# Reading a Nanobody Interface One Replacement at a Time

The target is TlpA family protein disulfide reductase from *Taibaiella*.

Target sequence, numbered from 1 along the chain: MKKLCFLVFVFSLLAAGSSRAQNIASYAADDLNKRTSGKDTIYIVNFWATWCIPCVKELPAFNKVQEAYKDRPVKVILVSFDFKEQYPDKLSAWVRKKQLKPEVAWFNETNPTLYIPKLAPEWEGGLPATILINNTTGERLVKAKEITFEELKTWIDKQL

Starting nanobody, the first parent, also numbered from 1 straight along the chain: QVQLVESGGGLAKPGGSLRLSCVATGTRIIFYRLGWYRQAPGKDRELVAEITTLRRTNYADSVKGRFTISRDDAKNAVYLQMSDLKSEDTAVYYCNIRRPDVPPYDDDEYNYWGQGTRVTVSS

Structure prediction before any mutation:
Amino acid sequence: MKKLCFLVFVFSLLAAGSSRAQNIASYAADDLNKRTSGKDTIYIVNFWATWCIPCVKELPAFNKVQEAYKDRPVKVILVSFDFKEQYPDKLSAWVRKKQLKPEVAWFNETNPTLYIPKLAPEWEGGLPATILINNTTGERLVKAKEITFEELKTWIDKQL
Amino acid sequence: QVQLVESGGGLAKPGGSLRLSCVATGTRIIFYRLGWYRQAPGKDRELVAEITTLRRTNYADSVKGRFTISRDDAKNAVYLQMSDLKSEDTAVYYCNIRRPDVPPYDDDEYNYWGQGTRVTVSS
């Protein structure tokens, strides 16, 4: 145990601990549904994984949505289906390296017969997928394939 | 890198049974439709059975009632239980996983194939 290095290291850990605590939440389906239940906010929920090439290719579109609607009631949440072994450390590092701007969460359920009906019963469980939610109007759209910034913008603008 | 490894093939007599297994690495099968295909000598590869993420199944007419596909998402594996084997079932059997919303074409970058396991049915 390094006594003097411990004091400096403890101060650094407090700063790092705060940063780590704010990075990536672990969600079950019920947690995600609660997180996206607001009536005054348009939710854009994307299901992805670091190993999913078409998922990764579309991620810049969600950064663009985050920036384009930063002053509007639009919330992008990137929900990772990465393996448990990648969470939290490897996923957090990957998210930082790729400079993902939206909120990132890690999905902690592994049985699609249980979580698909709770999230989107019309979804067959493939990646990528995006759920577009307006709780005020009750409008909901599931895009069970790649989605572009232009498609996202068109749908969002119809809701605002 | 996604890899699929089949096992359980071999020699069987008519009326016999075999159980094929396929284990995936580099991904989780929970995101995919899973299938077994076969290719007999001189013939095109054909669908034998498939199972969706929600466990809905589809079988070729020639194997209905004799073969059963199943998936074990926790073990990252798909199985084909073959019963009442016939000489016409002689083929190389291939494990397949693919995205559920994309047609089963060879050039989809998420359409993965195993190396195959040989099944021979002869008296």

Nothing here was measured in a laboratory: the structures were computed, and each effect was called from a structure prediction model's own rating of the interface.

## Trial 1: Tyr32→Asn

Binder Tyr32 sits in the first binding loop, CDR1. In the parent it made only marginal contact with target Trp51. The replacement put a smaller, polar side chain there.

The Tyr32→Asn variant probably bound the target worse, so the parent was kept. The model gave no dependable placement for Asn32. Asparagine lacks tyrosine's aromatic ring, and losing that surface near a tryptophan may have cost something.

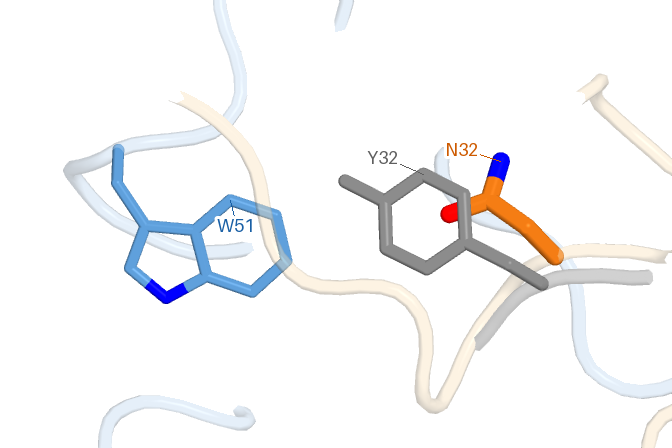
Binder Tyr32 (gray) and its replacement Asn32 (orange) beside target Trp51 (blue). Only one of the repeated predictions is pictured each time, with dashes for its possible hydrogen bonds; the text counts only contacts that most of the models share.

## Trial 2: Phe31→Val and Pro100→Glu

Two replacements were made together. Binder Phe31, in CDR1, packed against target Trp51, Phe81 and Leu127. Binder Pro100, in the third loop, CDR3, lay against target Glu124 and Gly126.

With both adopted, the target was predicted to be held more weakly, and the parent stayed. Neither new side chain was placed reliably. Glu100 would bring negative charge towards target Glu124, a plausible source of repulsion, but this trial cannot divide the blame between the two replacements.

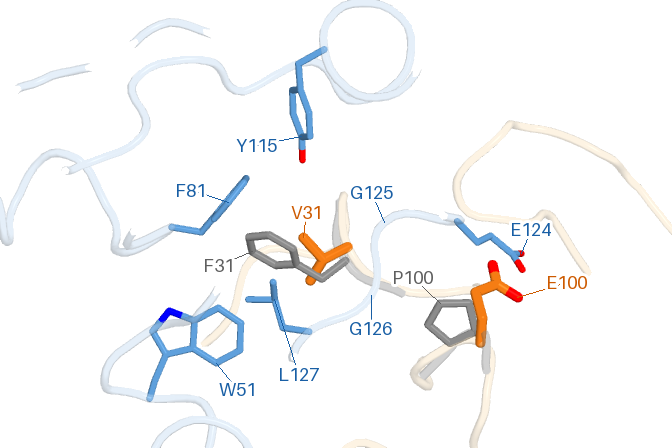
Phe31→Val and Pro100→Glu, laid onto the parent's pose, with target Trp51, Phe81, Tyr115, Glu124, Gly125, Gly126 and Leu127.

## Trial 3: Tyr110→Phe

Binder Tyr110, in CDR3, packed on target Pro54. Phenylalanine keeps the ring and removes only the hydroxyl group.

The Tyr110→Phe variant was likely to bind the target less avidly than the parent, which was retained. The position of Phe110 was uncertain in the model. The hydroxyl may have mattered, yet the parent's modelled contacts showed no hydrogen bond from it, so they leave the result unexplained.

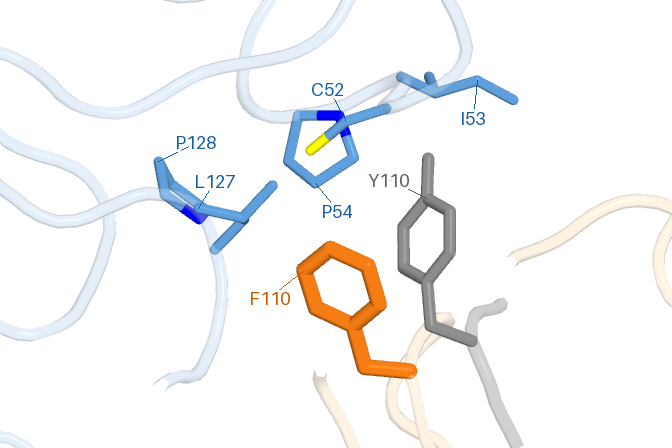
Binder Tyr110→Phe near target Cys52, Ile53, Pro54, Leu127 and Pro128.

## Trial 4: Arg99→Leu

Binder Arg99, in CDR3, formed a salt bridge with target Glu146. Leucine is uncharged and greasy.

The Arg99→Leu variant bound the target worse, probably, and the parent was unchanged. Leu99 had no trustworthy modelled position. The likely reason is simple: leucine cannot pair with the negative charge of Glu146.

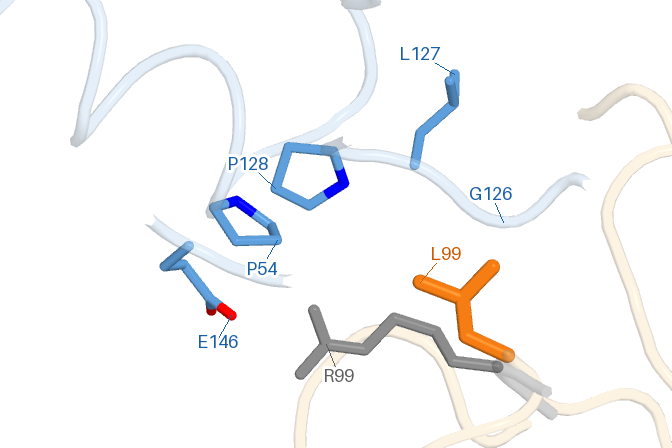
Binder Arg99→Leu, laid onto the parent's pose, with target Pro54, Gly126, Leu127, Pro128 and Glu146.

## Trial 5: Arg33→Phe

Binder Arg33, in CDR1, made a salt bridge with target Glu124. Nearby, binder Asp101 in CDR3 placed a like charge close to the same glutamate. The replacement exchanged a charged side chain for an aromatic one.

With Arg33→Phe adopted, the target was predicted to be held far more tightly, and this variant became the new parent. Phe33 packed against Glu124, and the close approach of Asp101 to that residue disappeared. Relief of that repulsion may have helped, though the contacts do not fully explain so large a gain after the loss of a salt bridge.

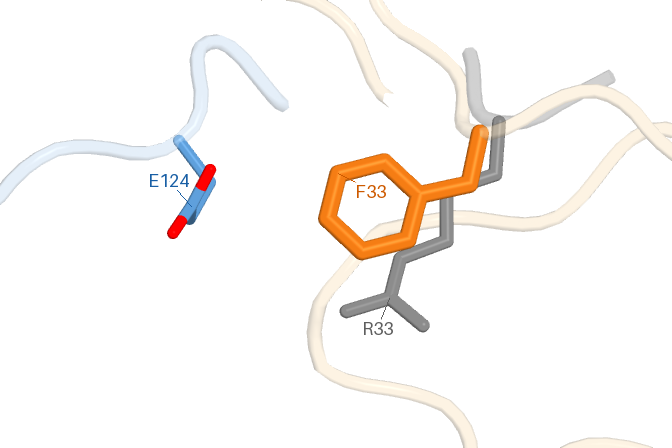
Binder Arg33→Phe against target Glu124.

## Trial 6: Arg99→Asp

In the new parent, binder Arg99 still paired with target Glu146. This replacement reversed its charge.

The Arg99→Asp variant was likely to bind the target far less avidly than the parent, which stayed in place. Asp99 could not be positioned with confidence. A negative side chain facing Glu146 would be expected to repel it, which fits a larger predicted loss than with neutral leucine.

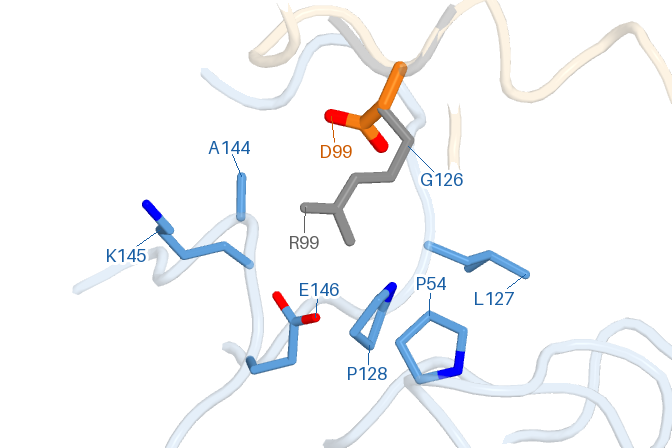
Binder Arg99→Asp, laid onto the parent's pose, with target Pro54, Gly126, Leu127, Pro128, Ala144, Lys145 and Glu146.

## Trial 7: Asp101→Asn

Binder Asp101 now made only slight contact with target Ala144 and Lys145. Asparagine is nearly the same size but carries no charge.

The Asp101→Asn variant probably bound the target much worse, and the parent was kept. No firm contacts could be assigned to Asn101. Losing a negative charge near Lys145 may have weakened a favorable attraction, although such a light contact hardly accounts for the size of the drop.

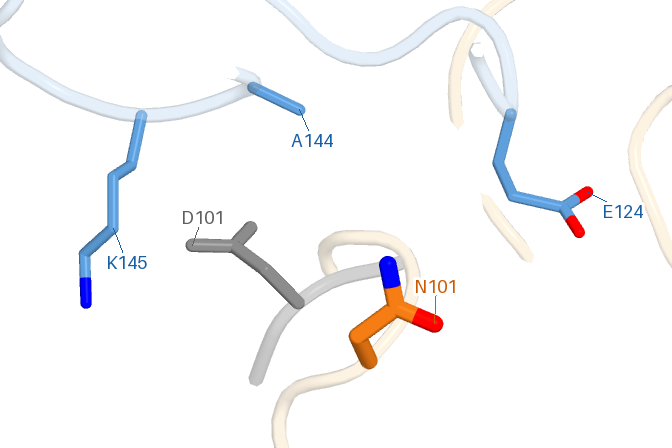
Binder Asp101→Asn, laid onto the parent's pose, near target Glu124, Ala144 and Lys145.

## Trial 8: Ile30→Leu

Binder Ile30, in CDR1, packed on target Pro112. Leucine has the same number of atoms in a different branched shape.

With Ile30→Leu adopted, the target was predicted to be held more weakly, so the parent remained. Leu30 still packed on Pro112, but a hydrogen bond between binder Tyr110 and target Glu146 was lost. The altered shape may have suited the site less well.

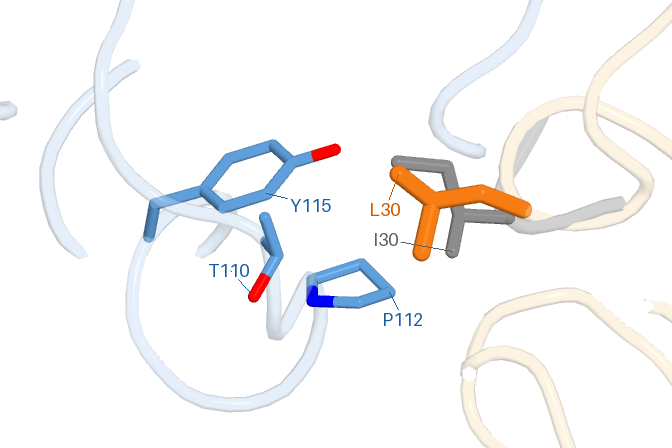
Binder Ile30→Leu beside target Thr110, Pro112 and Tyr115.

## Trial 9: Thr53→Tyr

Binder Thr53 sits in the second loop, CDR2. Its side chain hydrogen-bonded to the backbone of target Glu124 and also packed on that residue. Tyrosine is much bulkier.

The Thr53→Tyr variant was likely to bind the target far less avidly than the parent, which was retained. Tyr53 had no well-defined place in the model. Its bulk may not have fitted where the small threonine had been.

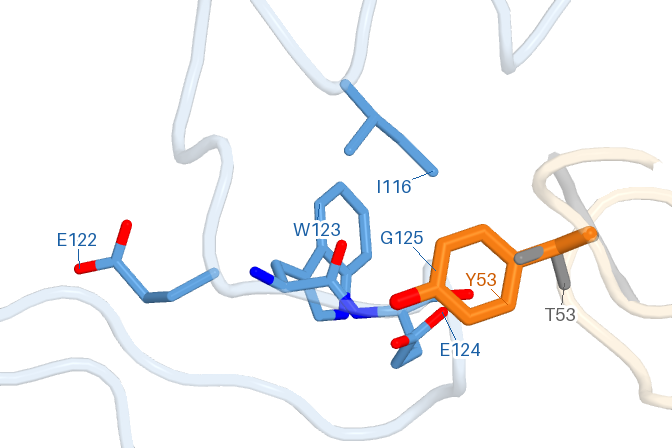
Binder Thr53→Tyr, laid onto the parent's pose, with target Ile116, Glu122, Trp123, Glu124 and Gly125.

## Trial 10: Ile30→Val

Position 30 was tried again, this time with valine, which is shorter than isoleucine but branches at the same point. The parent's Ile30 packed on target Pro112.

The Ile30→Val variant bound the target about equally, probably, and was not carried forward. Val30 kept the Pro112 contact, while binder Thr27 lost its packing on target Trp51 and Tyr110 lost its hydrogen bond to target Glu146. Valine's similar shape may explain why it was tolerated.

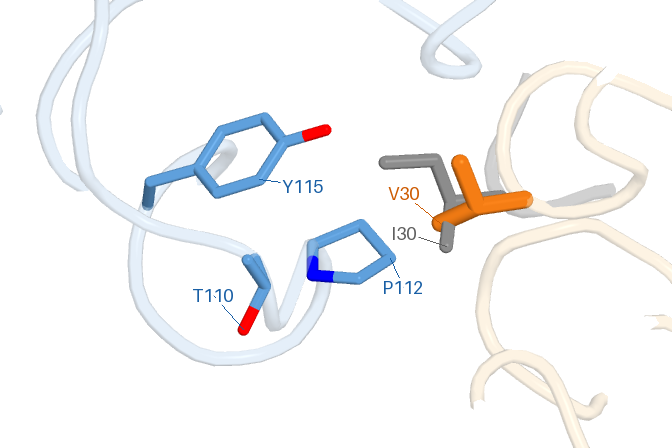
Binder Ile30→Val beside target Thr110, Pro112 and Tyr115.

## Trial 11: Arg28→Ser

Binder Arg28, in CDR1, packed its long side chain on target Phe83. Serine is short and uncharged.

With Arg28→Ser adopted, the target was predicted to be held far more weakly, and the parent stayed. Ser28 was left without a reliable modelled contact. It is probably too short to replace arginine's packing surface.

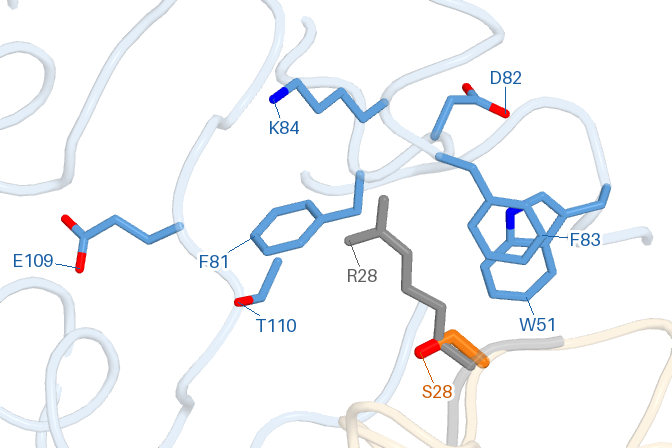
Binder Arg28→Ser, laid onto the parent's pose, near target Trp51, Phe81, Asp82, Phe83, Lys84, Glu109 and Thr110.

## Trial 12: Phe31→Ala

Binder Phe31 still packed on target Trp51, Phe81 and Leu127. Alanine removed nearly all of that side chain.

The Phe31→Ala variant was likely to bind the target far more avidly than the parent, and it took over as the parent. Ala31 touched only Leu127. However, Arg28 now packed on Trp51 and hydrogen-bonded to the backbone of Phe81, and Ile30 packed on Phe81; the bond from Tyr110 to Glu146 was lost. Removing the bulky ring may have made room for these neighbors.

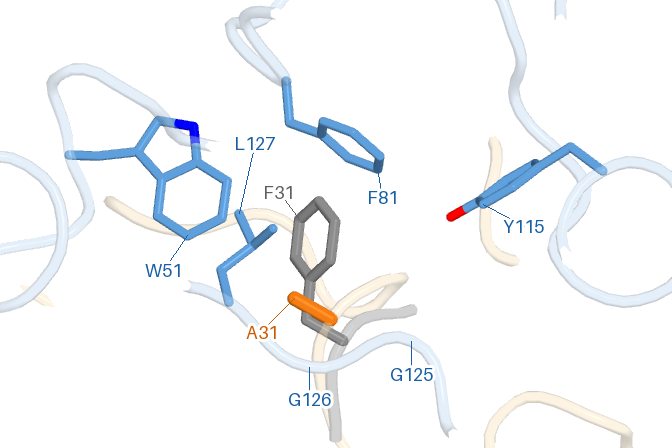
Binder Phe31→Ala with target Trp51, Phe81, Tyr115, Gly125, Gly126 and Leu127.

## Trial 13: Thr53→Val

Binder Thr53 still hydrogen-bonded to the backbone of target Glu124 and packed on it. Valine is similar in size but has no hydroxyl.

The Thr53→Val variant probably bound the target worse, so the parent was unchanged. Val53 packed on Pro112 and Gly125 instead. Binder Glu109 gained a salt bridge with target Lys57, while Ile30 lost Phe81 and Arg55 lost target Thr113. The missing hydrogen bond is the likeliest cost.

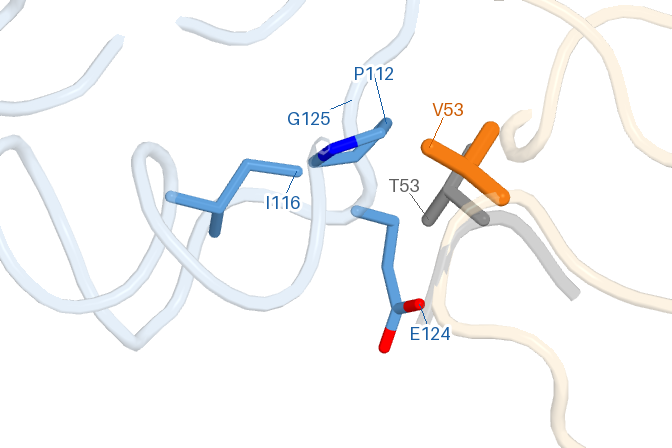
Binder Thr53→Val near target Pro112, Ile116, Glu124 and Gly125.

## Trial 14: Ala31→Val and Val102→Ala

Two replacements were combined. Ala31 packed on target Leu127, whereas Val102, in CDR3, had no lasting contact with the target.

With both adopted, the target was predicted to be held more tightly, and the pair was carried into a new parent. Val31 reached Trp51, Phe81 and Leu127, and Ile30 gained packing on Tyr115. Ala102 still had no steady contact. Valine's added greasy surface may have helped, but the separate contributions remain unknown.

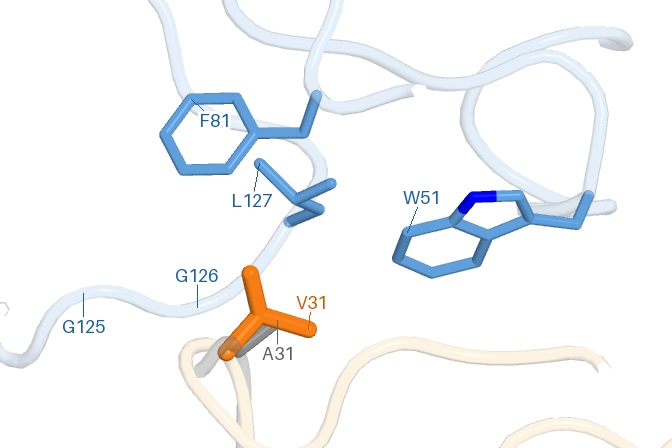
Binder Ala31→Val with target Trp51, Phe81, Gly125, Gly126 and Leu127.

## Trial 15: Glu109→Tyr

Binder Glu109, in CDR3, packed on target Ile53 and formed a salt bridge with target Lys57. Tyrosine offered a neutral ring instead.

The Glu109→Tyr variant was likely to bind the target about as well as the parent, which was kept. Tyr109 only grazed Lys57, but neighboring Tyr110 gained packing on Ile53. That new contact may have offset the lost charge pairing.

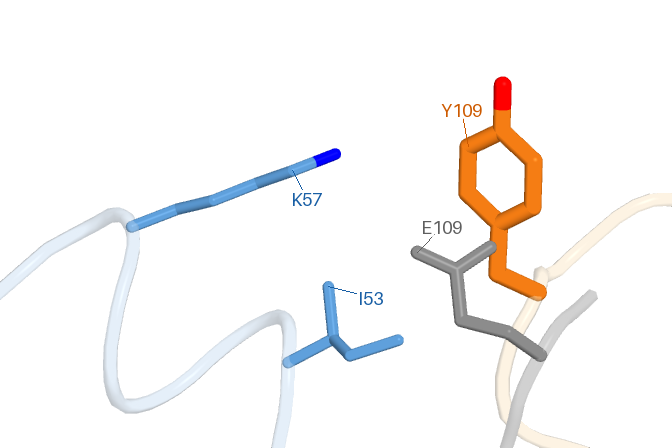
Binder Glu109→Tyr beside target Ile53 and Lys57.

## Trial 16: Val31→Leu

Binder Val31 packed on target Trp51, Phe81 and Leu127. Leucine is one carbon larger.

The Val31→Leu variant bound the target much worse, probably, and the parent remained. Leu31 touched the same three residues, so the contacts do not explain the loss. Its extra bulk may have fitted poorly.

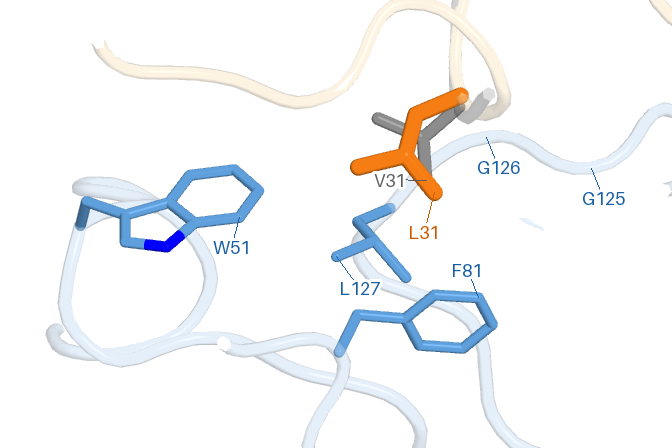
Binder Val31→Leu with target Trp51, Phe81, Gly125, Gly126 and Leu127.

## Trial 17: Arg28→His

Binder Arg28 now packed on target Trp51 and Phe83 and hydrogen-bonded to the backbone of target Phe81 and Glu109. Histidine is shorter, with an aromatic ring.

With Arg28→His adopted, the target was predicted to be held more weakly, and the parent was retained. His28 kept both packing contacts but lost the backbone hydrogen bonds, a likely reason for the decline. Ile30 exchanged its contact with Phe81 for one with target Thr110.

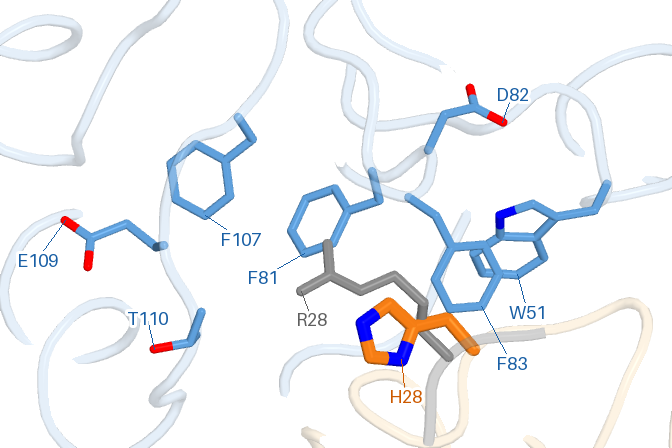
Binder Arg28→His near target Trp51, Phe81, Asp82, Phe83, Phe107, Glu109 and Thr110.

## The final design

The best design was the parent from Trial 14, carrying Phe33, Val31 and Ala102. It was predicted to bind far better than the starting nanobody.

Final nanobody sequence: QVQLVESGGGLAKPGGSLRLSCVATGTRIIVYFLGWYRQAPGKDRELVAEITTLRRTNYADSVKGRFTISRDDAKNAVYLQMSDLKSEDTAVYYCNIRRPDAPPYDDDEYNYWGQGTRVTVSS

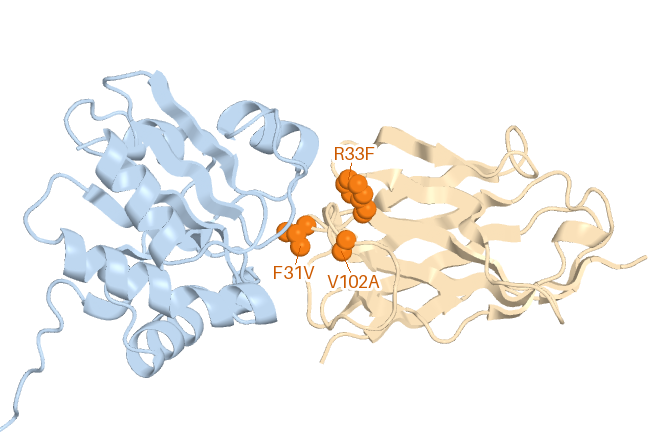
The final complex, with the target in pale blue, the binder in pale orange and the side chains changed from the start as orange spheres.

## What this target wants from a binder

The predictions favored a CDR1 that is greasy but not overfilled. At position 31, compact side chains suited the patch formed by target Trp51, Phe81 and Leu127. Alanine improved on phenylalanine, and valine did better still, though only alongside Val102→Ala; leucine was poor. Position 30 favored isoleucine or valine over leucine, and position 33 favored phenylalanine over arginine against target Glu124. Arg28 was worth keeping for both its packing and its hydrogen bonds, which neither serine nor histidine reproduced. Tyr32 was also preferred to asparagine.

In CDR2, position 53 called for a small side chain able to hydrogen-bond to the backbone of Glu124: valine lacked the bond, and tyrosine added bulk.

In CDR3, position 99 needed positive charge opposite target Glu146; a neutral residue was unfavorable and a negative one worse. Asp101 and Tyr110 were best left alone, though their contacts only partly show why. Position 109 accepted either glutamate or tyrosine. Glutamate at position 100 remains a caution rather than a rule, because it was tried only in combination.